The target is the Late competence development protein: MIKNYMEVIVDDLFPTIIDEYMDICKCDKCIDDIKAIALNNLEPIYVVSEKGNMYAKSNELNVQFRTDVIKELTEAIEIVSQNPRH

The starting nanobody, numbered sequentially along its chain: QLQLVESGGGLVQAGGSMRLSCAASGSISISLMGWHRQAPGKQRELVAAIFGRLPLYDDSVKGRFTISRDNTKNTVYLQMNSLKVEDTAVYYCARFGQFHSGSIDYWGQGTQVTVSS

In silico complex, binder last:
């Protein structure tokens, strides 16, 4: 099955990042909007479940990559928190 | 305009410890902050970053370096333990930009760290 590994990375980081924001809406709709905006601003990493994990791992391990994902998440949070759709 | 001022660098023996400080002229409480280093003849590289209480480290320093922040003093710290000669570099404090570029919008002046054998 083909998967976008960037979704896994975002889902893994999301709880830690969102907990730094105290006074924003964290309902399911707002969370979905945040993740969608962030993912649309991140390059997808399409992998086949087992074999592709080695390539994604080797290419995406550095601290700069993880920092860039956090940056996109924080920007998405700022956008949604100012204009919630609920 | 934000200003970043590094301090705490100097000469240290291999195996030793040193703490760097980065004082910001304004609030950094929800800013993504980083420490970069540039060794002689090499490109400047990200060593550690912090968002809120979430630290991130390059593999070369994981377990030896600790990034932290004090929002009441608008200061970011880098505690460096078990220092190696290859850690010798100019260390720069940085704030990441607010746009999707991932670029740095403010750099400090740098502080030299020299690790002697």
């Amino acid at each position: 099955m083909i998967k976008n590994y960037m979704e896994v990375i975002v889902d893994d980081l999301f709880p830690t990042i969102i907990d730094e924001y105290m006074d924003i809406c964290k309902c399911d709709k707002c969370i979905d909007d945040i993740k969608a905006i962030a993912l649309n601003n991140l390059e997808p990493i399409y992998v086949v479940s087992e074999k592709g994990n080695m390539y994604a791992k080797s290419n995406e391990l550095n601290v700069q990559f993880r920092t860039d994902v956090i940056k996109e998440l924080t920007e998405a949070i700022e956008i949604v928190s100012q204009n919630p759709r609920h | 305009q934000l200003q970043l001022v590094e301090s705490g660098g100097g000469l240290v023996q291999a195996g030793g410890s040193m703490r760097l400080s980065c004082a910001a002229s304004g609030s950094i409480s929800i800013s993504l902050m980083g420490w970069h280093r540039q060794a002689p003849g090499k490109q400047r590289e990200l060593v550690a970053a912090i968002f809120g209480r979430l630290p991130l480290y390059d593999d070369s320093v994981k377990g030896r370096f600790t990034i932290s922040r004090d929002n009441t003093k608008n200061t970011v710290y880098l505690q460096m333990n078990s220092l190696k000669v290859e850690d010798t570099a100019v260390y720069y404090c940085a704030r990441f930009g607010q746009f999707h570029s991932g670029s740095i919008d403010y750099w400090g002046q740098g502080t030299q760290v020299t690790v002697s054998s």

All structures and binding outcomes here are computed predictions, not measurements.

## Design 1

Q: The binder's Gly97, in CDR3, makes a backbone hydrogen bond to target Lys71. What does Gly97→Glu do?

A: It underperforms the starting baseline in silico and is dropped. No reliable pose emerges; a side chain may not fit so near the target helix.

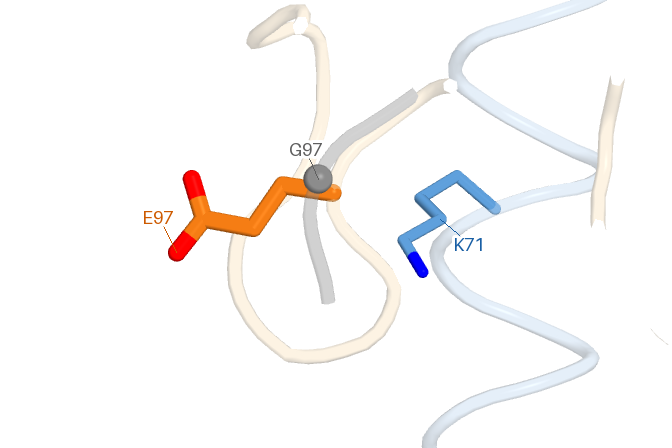
Gly97→Glu overlaid on the earlier pose near Lys71, with the old residue gray, the new orange and target residues blue. The close-ups each come from a single predicted structure, whose polar contacts are dashed; the discussion ignores those that don't recur across predictions.

## Design 2

Q: Asp58, in CDR2, grazes target Val63. How does Asp58→Ile fare?

A: The model rates binding less likely, so Asp58 stays. The binder's placement is uncertain, leaving no contacts to explain why.

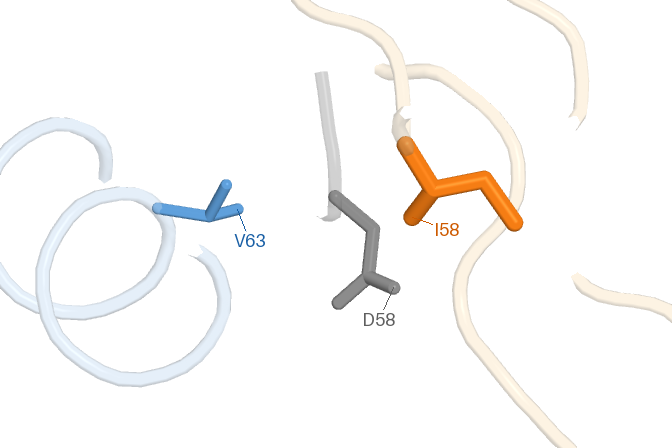
Asp58→Ile beside target Val63.

## Design 3

Q: CDR2's Tyr57 also brushes target Val63. What follows from Tyr57→Arg?

A: Performance is about level in silico, and the baseline stands. Arg57 gains a backbone hydrogen bond to target Arg66 while binder Gly97 loses its bond to Lys71, possibly an even trade.

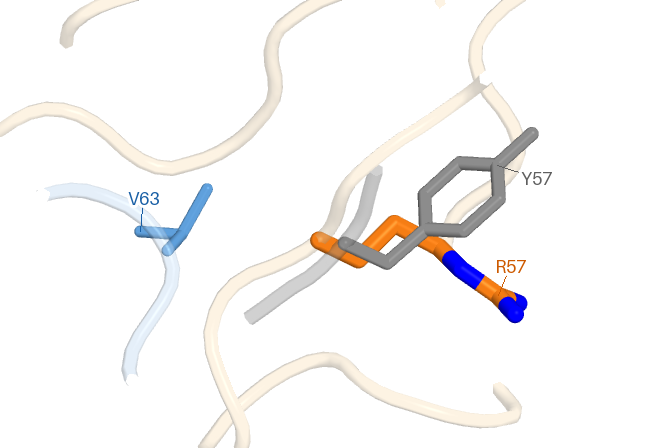
Tyr57→Arg near target Val63.

## Design 4

Q: Leu56, in CDR2, rests against target Arg66, Thr67 and Ile70. What happens with the smaller side chain of Leu56→Val?

A: This design outperforms the baseline in silico and replaces it. Val56 meets target Val63 and Arg66, and binder Leu54 now reaches target Ile17. Less bulk probably lets the loop settle closer.

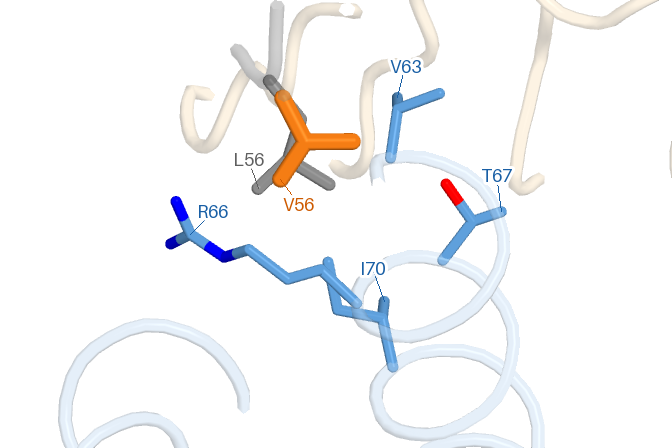
Leu56→Val among target Val63, Arg66, Thr67 and Ile70.

## Design 5

Q: CDR2's Gly52 skims target Glu20, and CDR3's Gly97 now skims Lys71 and Glu75. What comes of Gly52→Ala with Gly97→Leu?

A: Binding is far less likely, by the model, and both glycines stay. There is no dependable pose. Either added side chain could crowd the interface or strain its loop.

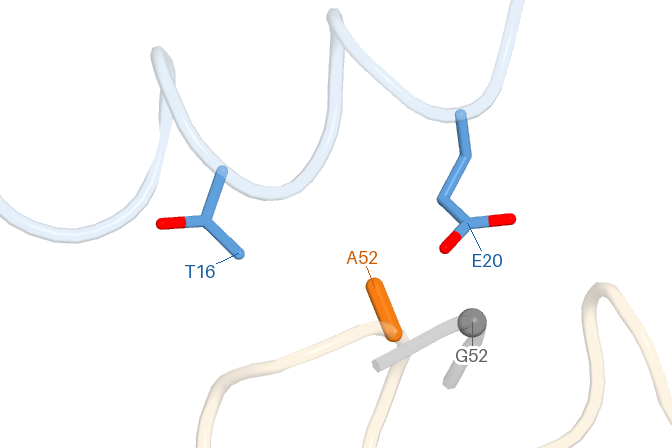
Gly52→Ala near target Thr16 and Glu20.

## Design 6

Q: What about Gly52→Leu alone, at that same light contact with target Glu20?

A: It underperforms heavily in silico and is discarded. Although the pose is unresolved, the result suggests that this CDR2 position needs glycine's small size or backbone freedom.

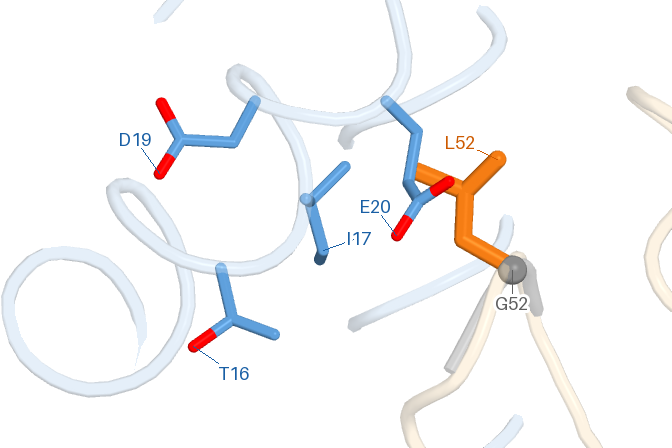
Gly52→Leu overlaid on the earlier pose, by target Thr16, Ile17, Asp19 and Glu20.

## Design 7

Q: CDR2's Phe51 nestles among target Ile17, Glu20, Tyr21, Ile70 and Thr74. CDR3's His100 hydrogen-bonds to target Glu72 and has a backbone bond to Glu75. How do Phe51→Leu and His100→Lys fare together?

A: The design is much less likely to bind, by the model, and is not kept. No clear pose forms. Leucine may underfill the ring's largely hydrophobic site, but Lys100 could also be responsible.

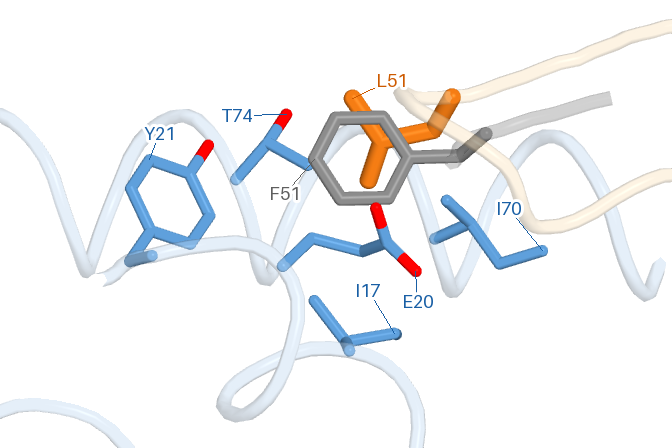
Phe51→Leu amid target Ile17, Glu20, Tyr21, Ile70 and Thr74.

## Design 8

Q: Ala49, in CDR2, lies against target Thr67. Does Ala49→Thr change anything?

A: Binding is about as likely, by the model, so Ala49 remains. Threonine keeps the contact and adds a hydrogen bond to Thr67, perhaps offset by binder Leu32 losing touch with target Ile70.

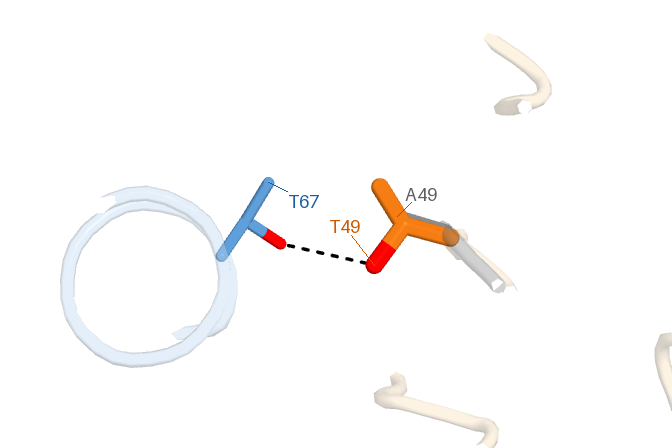
Ala49→Thr beside target Thr67.

## Design 9

Q: Ala49→His puts a ring where alanine's methyl meets target Thr67. What results?

A: The design underperforms by a wide margin in silico and is set aside. It has no trustworthy pose; a space that accepts threonine may be too tight for histidine.

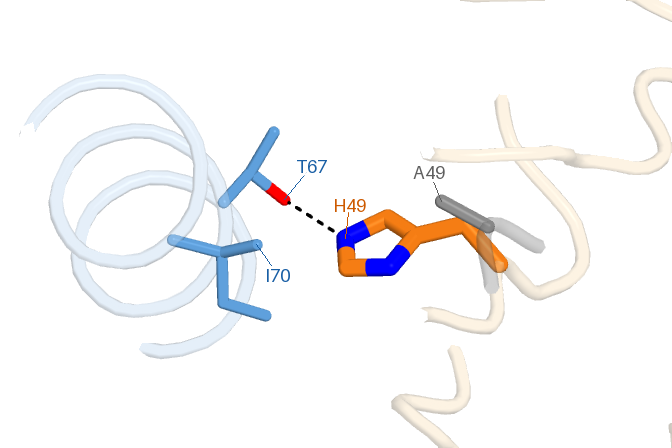
Ala49→His near target Thr67 and Ile70.

## Design 10

Q: CDR2's Arg53 makes a salt bridge and a backbone hydrogen bond with target Glu20. How does Arg53→Trp compare?

A: The model finds it far less likely to bind, and the baseline holds. The complex cannot be placed reliably. A bulky neutral ring plausibly suits this acidic spot less than a flexible cation does.

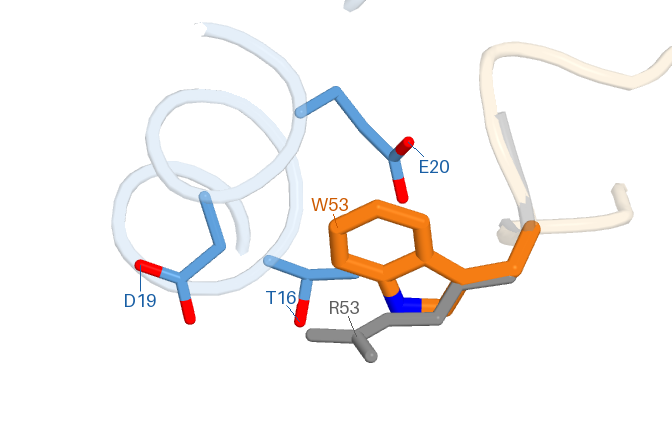
Arg53→Trp overlaid on the earlier pose, by target Thr16, Asp19 and Glu20.

## Design 11

Q: CDR1's Ile30 now only brushes target Glu20 and Glu78, while Arg53 pairs with that Glu20. What do Ile30→Leu and Arg53→Lys do?

A: Together they make binding more likely, by the model, and enter the baseline. Leu30 lies against target Glu20 and Tyr21; Lys53 retains the backbone bond without the salt bridge. Closer CDR1 packing may outweigh that loss, though neither substitution is tested alone.

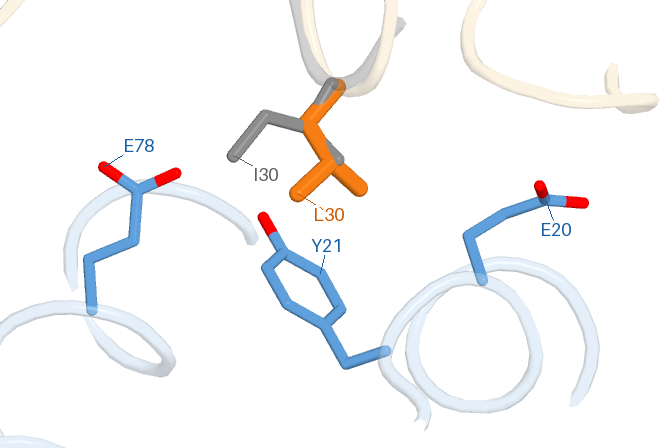
Ile30→Leu with target Glu20, Tyr21 and Glu78.

## Design 12

Q: Gln98, in CDR3, makes only glancing contact with target Lys71, Thr74, Glu75 and Glu78. What is the effect of Gln98→Tyr?

A: It outperforms the baseline in silico and is carried forward. Tyr98 leans on target Glu75, and binder Gly97 regains its backbone bond to Lys71. The broad ring may steady CDR3 against the helix.

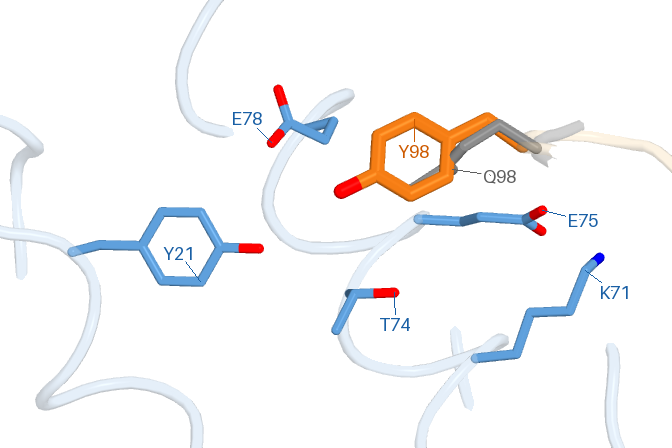
Gln98→Tyr with target Tyr21, Lys71, Thr74, Glu75 and Glu78.

## Design 13

Q: CDR2's Val56 now contacts target Val63, Arg66 and Ile70. How does the reversal Val56→Leu fare here?

A: In silico it greatly underperforms, so valine stays. Leu56 touches target Arg66, Thr67 and Ile70, while binder Leu54 loses target Leu13 and Ile17. As Design 4 suggests, the longer side chain seems to hold its neighbor away.

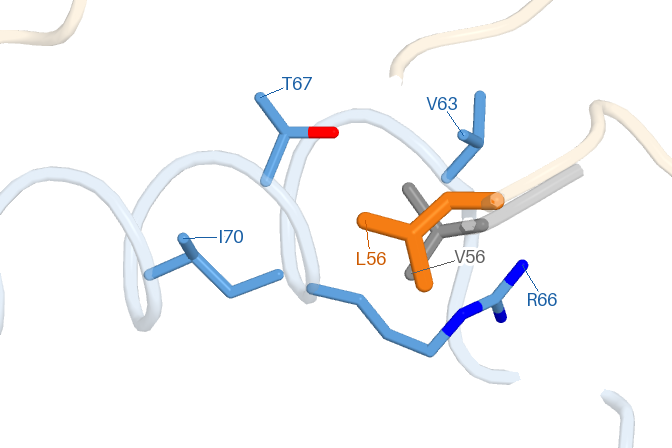
Val56→Leu among target Val63, Arg66, Thr67 and Ile70.

## Design 14

Q: In this baseline, CDR2's Tyr57 has a backbone hydrogen bond to target Arg66. What does Tyr57→Leu do?

A: The model sees little difference, and tyrosine is retained. Leu57 lacks the bond and only grazes target Val63, so neither ring nor bond appears essential.

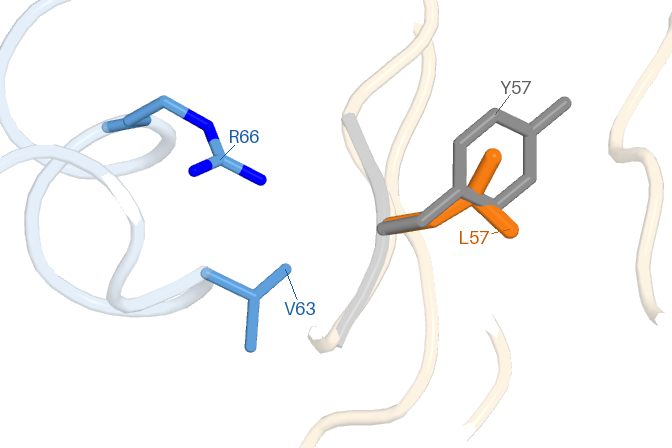
Tyr57→Leu near target Val63 and Arg66.

## Design 15

Q: CDR2's Asp58 now sits against target Val63. CDR3's Phe99 covers target Glu75 and Ile79, with a backbone bond to Glu75. What follows from Asp58→Gly plus Phe99→Met?

A: Binding becomes much less likely, by the model; neither substitution is kept. Gly58 scarcely reaches Val63, Met99 trades phenylalanine's contacts for a backbone bond to target Lys71, and binder His100 gains a hydrogen bond to target Glu72. Lost packing at either site could be the cause.

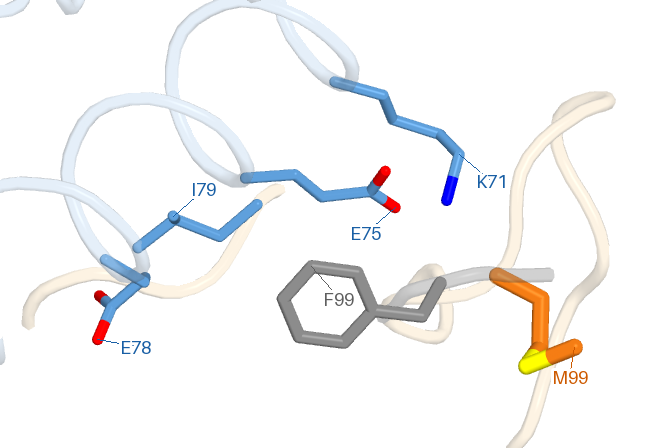
Phe99→Met with target Lys71, Glu75, Glu78 and Ile79.

## Design 16

Q: Asp58 contacts target Val63, and His100 now has a backbone bond to target Lys71. How do Asp58→Tyr and His100→Asp perform?

A: The pair underperforms sharply in silico and is dropped. Asp100 keeps its bond, but Tyr58 hardly meets Val63. Binder Leu32, Leu46 and Tyr57 lose their links to target Thr67, Gln64 and Arg66, respectively, suggesting a wider shift that either substitution might cause.

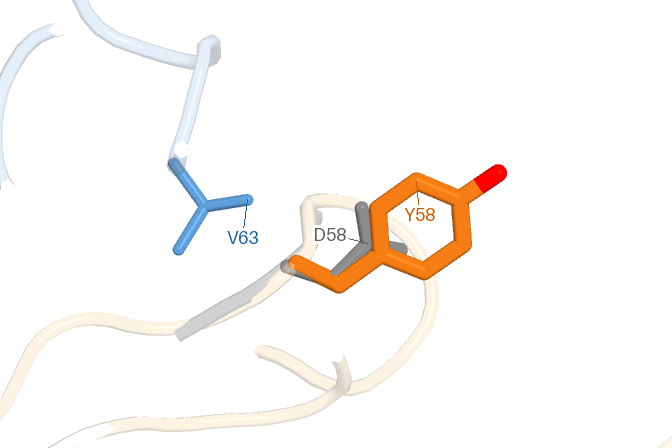
Asp58→Tyr beside target Val63.

## Design 17

Q: What does His100→Glu do alone, at the CDR3 position with that backbone bond to target Lys71?

A: It is less likely to bind, by the model, so histidine stays. The bond survives, but binder Gly97 loses its own to Lys71. Repulsion from target Glu72 and Glu75 may unsettle the loop.

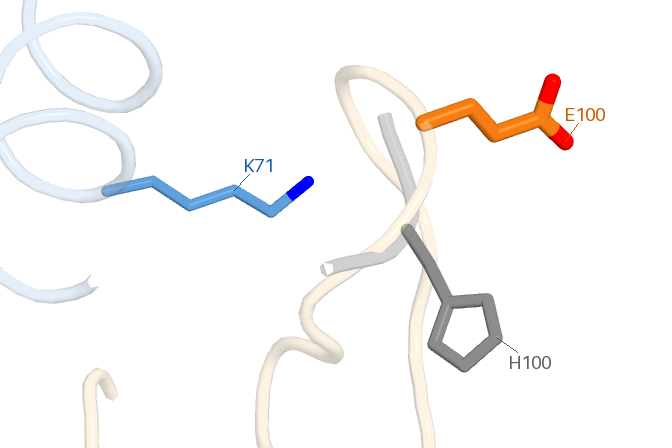
His100→Glu beside target Lys71.

## Design 18

Q: CDR3's Phe99 lies over target Glu75 and Ile79, with a backbone bond to the former. What happens with Phe99→Arg?

A: It roughly ties in silico, leaving the baseline unchanged. Arg99 keeps the bond but loses the packing. Attraction to nearby target glutamates may compensate, though no salt bridge appears.

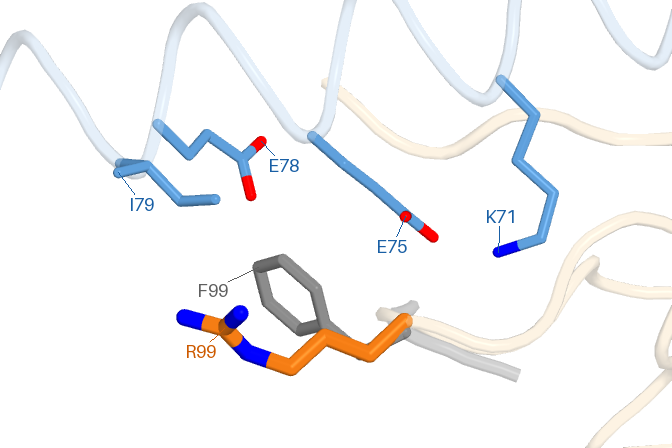
Phe99→Arg with target Lys71, Glu75, Glu78 and Ile79.

## What the predictions favor

Design 12 is the overall best, carrying Ile30→Leu, Arg53→Lys, Leu56→Val and Gln98→Tyr. By the model, it is far more likely to bind than the start, with moderate confidence in its interface.

Its sequence: QLQLVESGGGLVQAGGSMRLSCAASGSISLSLMGWHRQAPGKQRELVAAIFGKLPVYDDSVKGRFTISRDNTKNTVYLQMNSLKVEDTAVYYCARFGYFHSGSIDYWGQGTQVTVSS

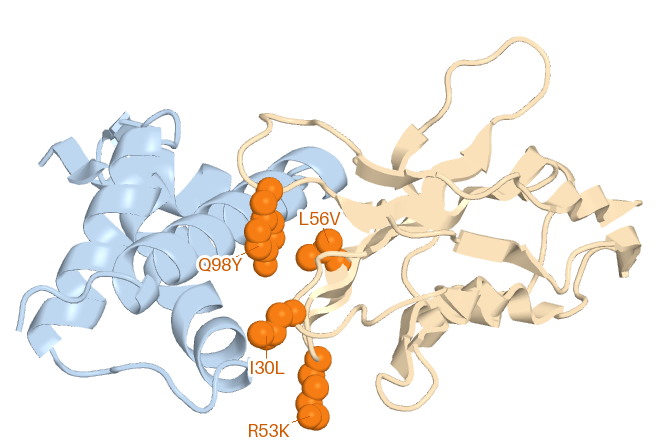
The final complex, with the target pale blue, the binder pale orange and side chains that differ from the start as orange spheres.

The predictions favor closely fitted hydrophobic side chains across the target's helices. Binder Phe51 and Leu54 together cover target Leu13, Ile17, Tyr21 and Ile70, while binder Leu32, Leu46, Ala49 and Phe96 surround target Thr67. Size appears decisive in CDR2: valine beats leucine at 56, and position 49 accepts alanine or threonine but not histidine.

Near target Glu20, the favored combination is Leu30 with Lys53, and no salt bridge is required. In CDR3, aromatic Tyr98 rests on target Glu75 amid backbone bonds to Lys71 and Glu75. Binder position 57 tolerates arginine or leucine, and 99 tolerates arginine.

The predictions argue against large side chains in place of binder Gly52 or Gly97, tryptophan at 53, and acidic residues at 97 or 100. They also favor keeping Asp58 and Phe51, though the evidence for Phe51 rests on its contacts and a paired substitution.